# Nanobody variants against a DksA/TraR zinc finger protein

The target is a zinc finger DksA/TraR C4-type domain-containing protein.

Target sequence: MHHQKRLNDEIAQIKLKILTMLSKSAYPTHQHLIQILDNTANNEWLDCAAEKLGPEYAFLISRMTKLEAAVSQIEIGQYGYCCDCEEKIPAKSLELDPATQRCTKCAQ

Starting nanobody, numbered sequentially along the chain: EVQLLESGGGEVQPGGSLRLSCAASGFTFSGYNMLWYRQAPGKQREWVSTILTKGTTLYAESVKGRFTISRDNAKNTLYLQMSSLRAEDTAVYYCAAWTSNRRTEEVENYWGQGTLVTVKP

Predicted starting complex, target first:
């Protein structure tokens, strides 16, 4: 529960930042993108954004992808286990970044 | 064509046992985490158990000590051994397969159609 809230909060912050960046654009196509994203279901939002947004959003899309993967890992009971070796990820690593998917050894 | 076909469901008395099977085809079975979910009538789907590609097993608290997940990669088959069954275990049990692309973090998943387990009160 602690890490799930942190993940969901950061996802919401990224969505808001993307929409804010689009809202400041002079391009009419970006204003249309806001409407599209506002009407896109949560489970499709990231794919839609990744498909339609330009490279200036690449960092935010990449971070959101990692966050949503971590949420998916909670749903399948895998959260906190390394995706490569299946050993437990150190608690300190998850405190620093709740989207951590690999233990210290496999991350190198 | 991907298929996950569950079997082994049925009626059982409280305290009884059942073994569920899930026959998989159409994908590289050994490369996927395999899972059991269940859904009781009128309730949301609930995660039951996961077995990871290297064999690590994980269980929901509600089934720990009573259920055992296993896989046979040579037969492309996932199992759930259920014992000490209770009325609250009554549900449709679904097999699922999950993997993620390490480079892109994208998730790929497949779902079965389910098998009914009824534990009579």
């Amino acid at each position: 529960m602690h890490h799930q809230k942190r993940l969901n909060d950061e996802i919401a912050q990224i969505k808001l930042k993307i929409l804010t960046m689009l809202s400041k654009s002079a391009y009419p196509t970006h204003q249309h993108l806001i409407q599209i994203l506002d009407n896109t279901a949560n489970n499709e939002w990231l794919d839609c954004a990744a498909e339609k947004l330009g490279p200036e959003y690449a960092f935010l899309i990449s971070r959101m992808t990692k966050l949503e993967a971590a949420v998916s890992q909670i749903e399948i009971g895998q959260y906190g286990y390394c995706c490569d070796c299946e050993e437990k990820i150190p608690a300190k690593s998850l405190e620093l970044d709740p989207a951590t998917q690999r233990c210290t050894k496999c991350a190198q | 064509e991907v298929q996950l076909l569950e079997s082994g469901g049925g009626e059982v008395q409280p305290g009884g046992s059942l073994r569920l099977s899930c026959a998989a085809s159409g994908f590289t079975f050994s490369g996927y985490n395999m899972l059991w979910y269940r859904q009781a009538p009128g309730k949301q789907r609930e995660w039951v158990s996961t077995i990871l590609t290297k064999g690590t097993t994980l269980y929901a608290e509600s089934v720990k000590g009573r259920f055992t997940i296993s896989r046979d990669n040579a037969k492309n088959t996932l199992y759930l051994q259920m014992s000490s069954l209770r009325a609250e275990d009554t549900a449709v049990y679904y097999c699922a397969a999950w993997t993620s692309n390490r480079r892109t973090e994208e998730v790929e998943n497949y779902w079965g159609q389910g098998t009914l387990v009824t534990v009579k009160p």

All structures and outcomes here are computed predictions, not experimental measurements.

## 1. p.Thr104Asp

Q: Should I prioritize p.Thr104Asp in CDR3 when choosing which binders to make?

A: No particular reason; predicted binding is about the same. Neither the starting design nor this variant docks convincingly, so there are no contacts to interpret. The starting design remains the parent.

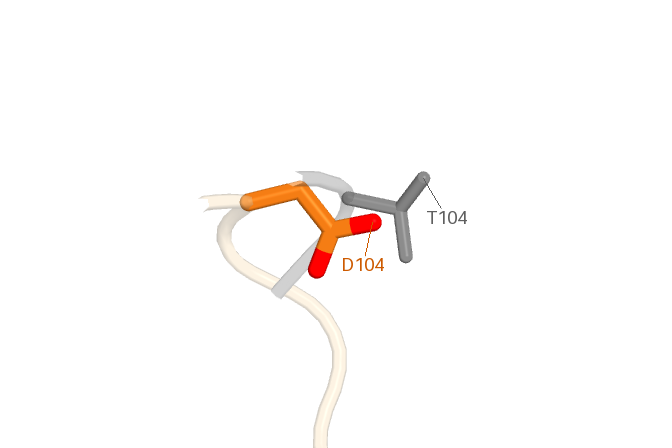
Close-up of p.Thr104Asp, old side chain gray and new orange, with no target residue (blue in these close-ups) near enough to draw. Only one of the repeated predictions is pictured each time, with dashes for its possible hydrogen bonds; the text goes by what most predictions agree on, which may be fewer bonds.

## 2. p.Thr53Pro

Q: Is p.Thr53Pro in CDR2 likely to strengthen binding?

A: Yes, the predicted gain is large. The binder now takes a defined pose, though Pro53 only grazes target Glu86. That contact explains little; proline may instead hold the loop in a useful shape. This variant becomes the parent.

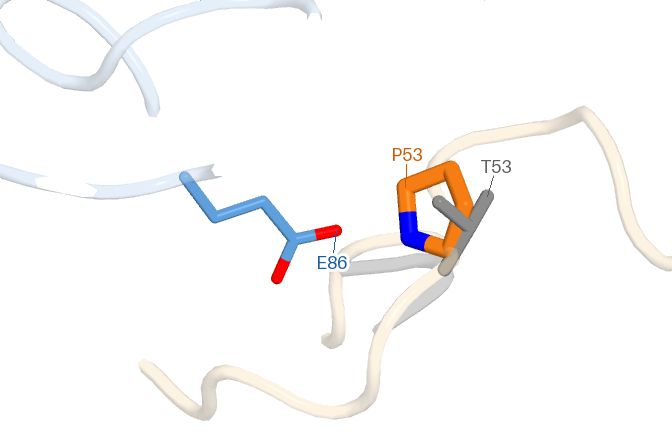
Close-up of p.Thr53Pro with target Glu86.

## 3. p.Leu52Asn

Q: Could p.Leu52Asn in CDR2 cost the binder some of its grip?

A: Yes, the modelled grip loosens sharply. Leu52 rests against target Gln78 and Glu86, whereas the variant has no reliable placement. Polar asparagine probably cannot replace leucine's nonpolar packing. Leu52 stays.

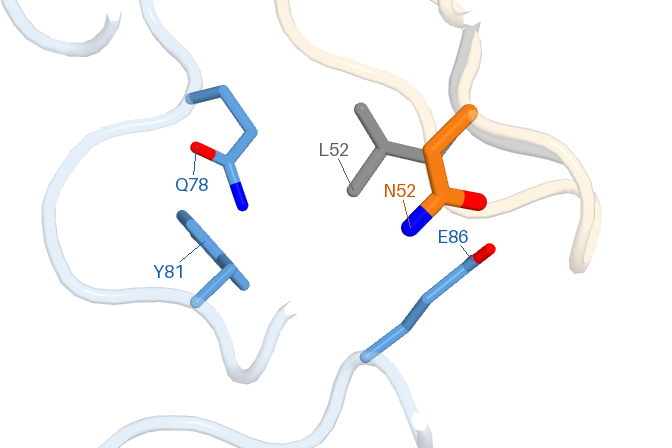
p.Leu52Asn laid onto the parent's pose, with target Gln78, Tyr81 and Glu86.

## 4. p.Thr50Tyr and p.Lys54Tyr

Q: Would you expect p.Thr50Tyr with p.Lys54Tyr, both in CDR2, to help engage the target?

A: No, they are predicted to hinder engagement severely. Thr50 hydrogen-bonds to the backbone of target Ile76, while Lys54 bonds to target Asp84 and Glu86 and lies against Cys85. With two bulky tyrosines, no convincing pose remains. Either could be responsible, and neither is kept.

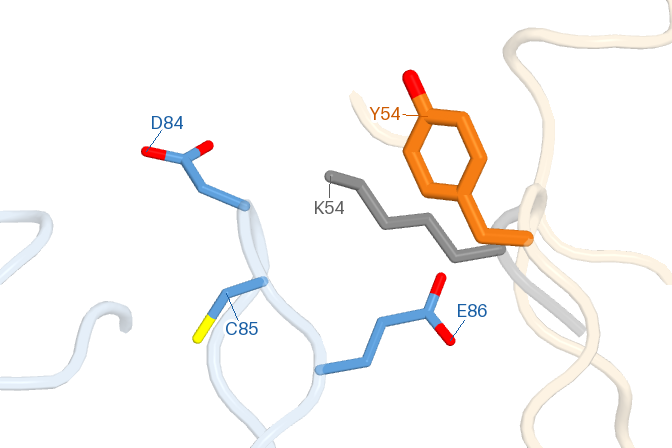
p.Lys54Tyr laid onto the parent's pose, with target Asp84, Cys85 and Glu86.

## 5. p.Leu58His and p.Glu105Tyr

Q: Should I prioritize p.Leu58His in CDR2 together with p.Glu105Tyr in CDR3?

A: No, predicted binding falls steeply. In the parent, Leu58 leans on target Tyr81 and Glu105 on target Lys66. The variant cannot be placed reliably, and this comparison does not separate the two mutations. The parent stands.

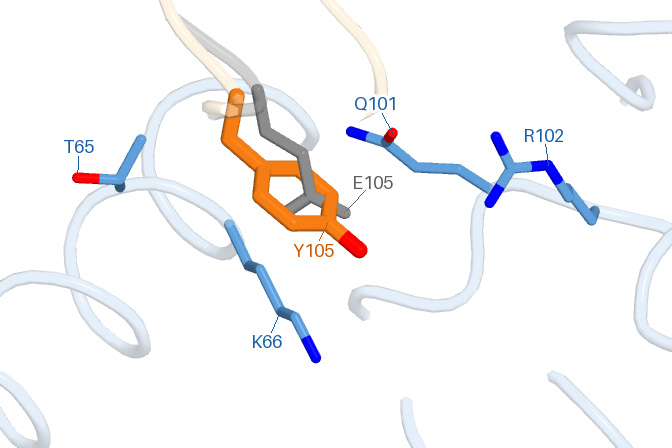
Close-up of p.Glu105Tyr with target Thr65, Lys66, Gln101 and Arg102.

## 6. p.Pro53Thr and p.Glu105Gly

Q: Is p.Pro53Thr with p.Glu105Gly likely to strengthen binding?

A: No, the pair is predicted to weaken it greatly. Thr53 hydrogen-bonds to target Glu86, which proline only brushes. Gly105 gives up the packing on target Lys66 and just skims Thr65 and Ala69. Binder Asn33 also trades contact with target Ile76 for a bond to Gln78. Extra flexibility in either loop may outweigh the added bonds. Both mutations are dropped.

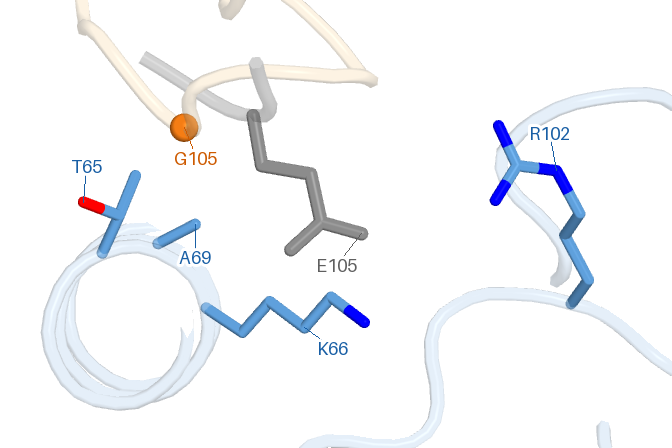
Close-up of p.Glu105Gly with target Thr65, Lys66, Ala69 and Arg102.

## 7. p.Ser100Ile

Q: Could p.Ser100Ile in CDR3 cost the binder some grip?

A: No, the predicted grip tightens. Ser100 scarcely reaches target Gln101, while Ile100 also brushes Ala69, Gln73 and Cys83. These contacts are all light, but the larger nonpolar side chain plausibly fills the space better. This variant becomes the parent.

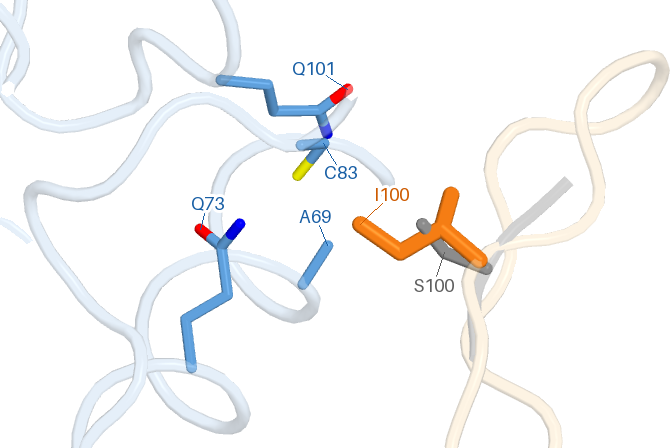
Close-up of p.Ser100Ile with target Ala69, Gln73, Cys83 and Gln101.

## 8. p.Asn33Ser and p.Glu105Tyr

Q: Would you expect p.Asn33Ser in CDR1 with p.Glu105Tyr in CDR3 to help engagement?

A: Yes, they are predicted to help. Asn33 sits against target Ile76; Ser33 instead hydrogen-bonds to Gln78. Glu105 only skims target Thr65, Lys66 and Ala69, whereas Tyr105 packs against Lys66 and Gln101 and bonds to target Arg102, roles that suit a ring bearing a hydroxyl. Binder Leu58 and Trp98 gain contact with target Gln78, Trp98 loses packing on target Ser72, and binder Lys54 gains a bond to target Asp84's backbone.

Neither mutation can claim the credit alone, and both enter the parent. His58 now looks the likelier culprit in variant 5, although the backgrounds differ.

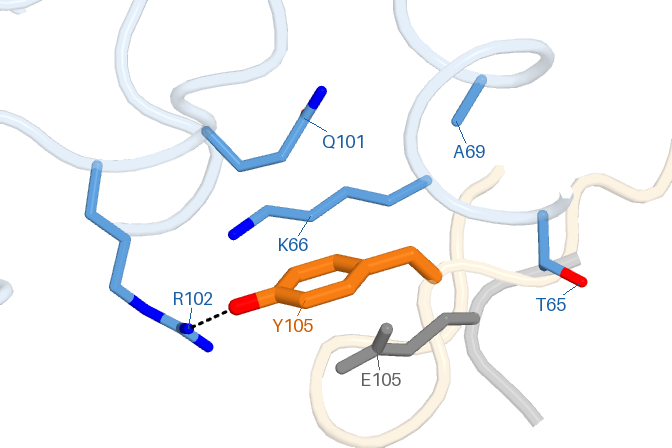
Close-up of p.Glu105Tyr with target Thr65, Lys66, Ala69, Gln101 and Arg102.

## 9. p.Thr104Gln

Q: Does p.Thr104Gln in CDR3 deserve priority?

A: No, predicted binding falls. Both residues merely graze target Thr65, and binder Arg102 even gains packing against target Asp84 and Arg102. The contacts do not explain the loss. Thr104 stays.

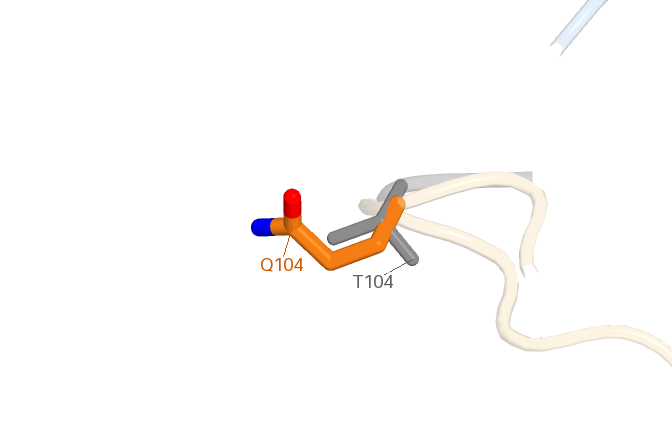
Close-up of p.Thr104Gln, with no target residue near enough to draw.

## 10. p.Leu52Asp

Q: Is p.Leu52Asp in CDR2 likely to strengthen binding?

A: No, modelled binding is far weaker. Leucine's contacts with target Gln78 and Glu86 vanish as the binder adopts a different pose, where Asp52 forms a salt bridge with target Lys52 but presses against the like-charged Glu51. Together with the asparagine result, this suggests the original site needs a nonpolar residue here. Leu52 stays.

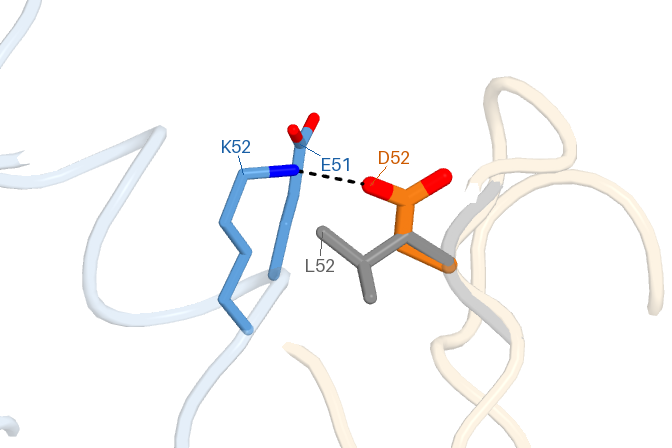
p.Leu52Asp, with the parent laid onto the new pose beside target Glu51 and Lys52.

## 11. p.Leu58Gly

Q: Could p.Leu58Gly in CDR2 cost the binder some grip?

A: Yes, the computed grip loosens. Leu58 lies against target Gln78 and Tyr81, while glycine, lacking a side chain, keeps no lasting contact. The lost packing is the likely cause, and the parent stands.

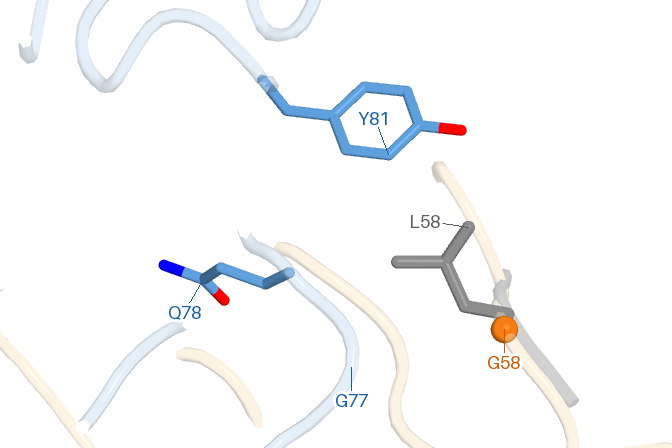
Close-up of p.Leu58Gly with target Gly77, Gln78 and Tyr81.

## 12. p.Trp98Asn

Q: Would you expect p.Trp98Asn in CDR3 to help engagement?

A: No, it is predicted to hinder it. Trp98 hydrogen-bonds to target Ser72 and covers Gln73, Ile76 and Gln78. Asn98 bonds to Ser72 and Gln73 but packs only against Ile76. Binder Ile100 settles onto target Ala69 and Gln73, and binder Tyr105 gains target Thr65 but loses its bond to target Arg102. The new contacts apparently cannot replace the broad indole ring. Trp98 stays.

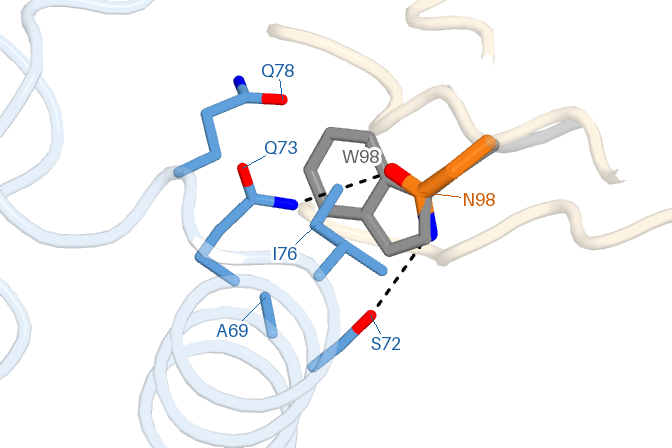
Close-up of p.Trp98Asn with target Ala69, Ser72, Gln73, Ile76 and Gln78.

## 13. p.Thr50Tyr

Q: Should I prioritize p.Thr50Tyr on its own?

A: No, predicted binding drops sharply. Thr50 bonds to the backbone of target Ile76, and with tyrosine no credible pose emerges, probably because the ring lacks room. This mutation could account for variant 4, leaving the effect of p.Lys54Tyr unknown. Thr50 stays.

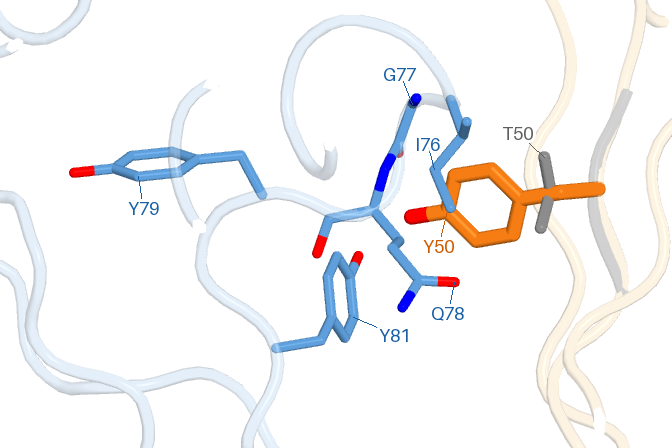
p.Thr50Tyr laid onto the parent's pose, with target Ile76, Gly77, Gln78, Tyr79 and Tyr81.

## 14. p.Gly55Arg

Q: Is p.Gly55Arg in CDR2 likely to strengthen binding?

A: No, the prediction is roughly neutral. Glycine and arginine both just brush target Glu86, and no salt bridge forms despite the opposite charges. The side chain may point into solvent. The parent stands.

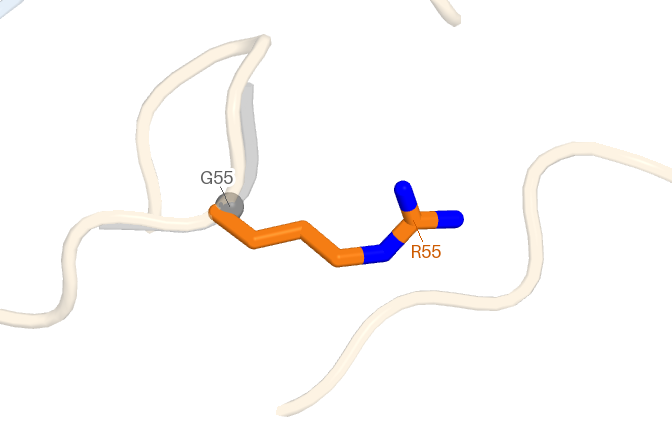
Close-up of p.Gly55Arg, with no target residue near enough to draw.

## 15. p.Lys54Asn

Q: Could p.Lys54Asn in CDR2 cost the binder some grip?

A: No, the modelled grip stays much as before. Asn54 loses lysine's bond to the backbone of target Asp84, but keeps the backbone bond and packing with Glu86 and adds another bond there. Binder Thr56 loses its bonds to Glu86, while binder Leu52 and Pro53 gain packing on target Tyr81 and Glu86, respectively. These changes seem to cancel, and Lys54 stays.

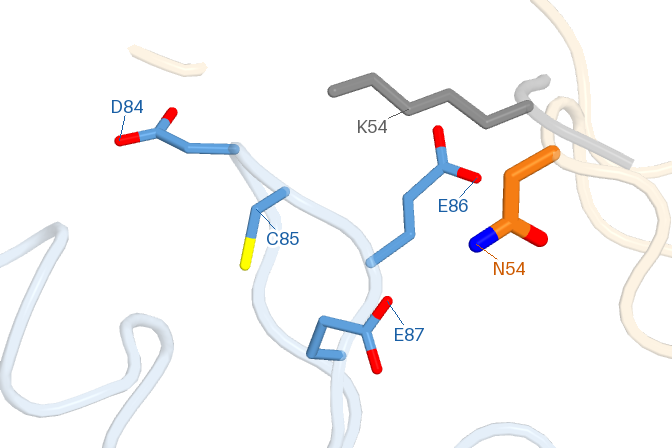
Close-up of p.Lys54Asn with target Asp84, Cys85, Glu86 and Glu87.

## 16. p.Ser33Glu and p.Leu58Phe

Q: Would you expect p.Ser33Glu with p.Leu58Phe to help engagement?

A: No, the pair is predicted to hinder it. Glu33 loses serine's hydrogen bond to target Gln78, only grazing it and Ile76. Phe58 keeps leucine's contacts with target Gln78 and Tyr81 and adds Gly77. Binder Trp98 shifts its packing from target Gln78 to Ser72. Target Arg102 loses hydrogen bonds to binder Tyr105 and Arg102, though it gains packing with the latter. The lost bonds may explain the decline, but neither mutation is isolated. Both are dropped.

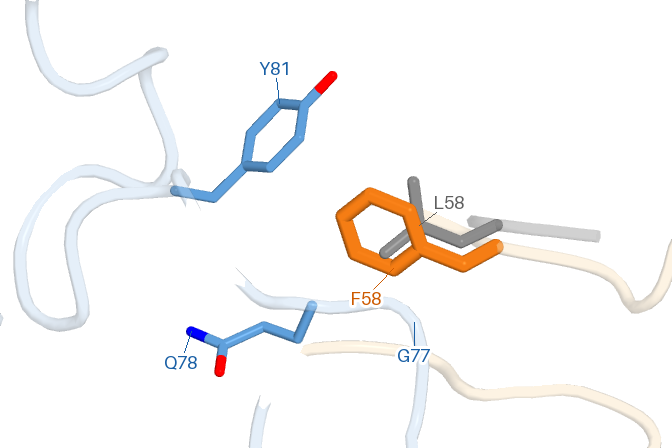
Close-up of p.Leu58Phe with target Gly77, Gln78 and Tyr81.

## What the predictions favor

The best design is variant 8, carrying p.Asn33Ser, p.Thr53Pro, p.Ser100Ile and p.Glu105Tyr. Its interface is confidently modelled, and its predicted binding is far better than the starting design's.

Final sequence: EVQLLESGGGEVQPGGSLRLSCAASGFTFSGYSMLWYRQAPGKQREWVSTILPKGTTLYAESVKGRFTISRDNAKNTLYLQMSSLRAEDTAVYYCAAWTINRRTYEVENYWGQGTLVTVKP

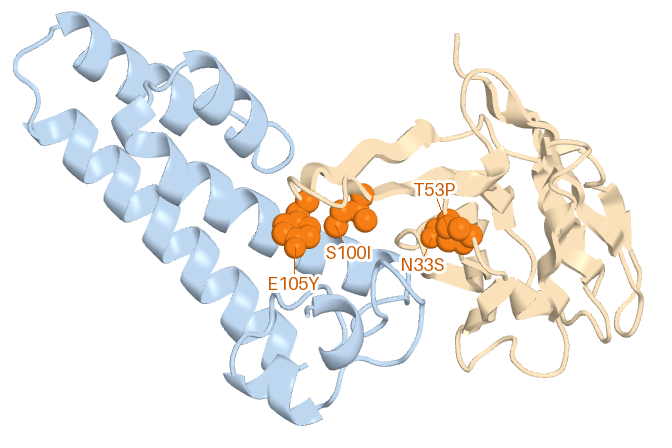
The final complex, target pale blue and binder pale orange, with side chains that differ from the start as orange spheres.

The predictions favor a binder that covers the target's helix from Lys66 to Ile76 and the loop running on to Glu86. In CDR2, they favor a small hydrogen-bonding residue at 50, leucines at 52 and 58 around target Gln78, and proline at 53. Position 54 accepts lysine or asparagine, and 55 tolerates arginine.

In CDR3, they favor a broad aromatic at 98 and a nonpolar side chain at 100. Tyr105 is favored together with Ser33 in CDR1. Binder Leu35, Trp47, Thr56, Val107 and Arg102, which forms a salt bridge with target Asp84, complete the interface but are untested by mutation.

The predictions argue against a bulky ring at binder position 50, polar replacements at 52, stripping the packing surface from 58 or 98, and glutamine at 104. Here, a new hydrogen bond or salt bridge is not expected to make up for losing well-fitted packing.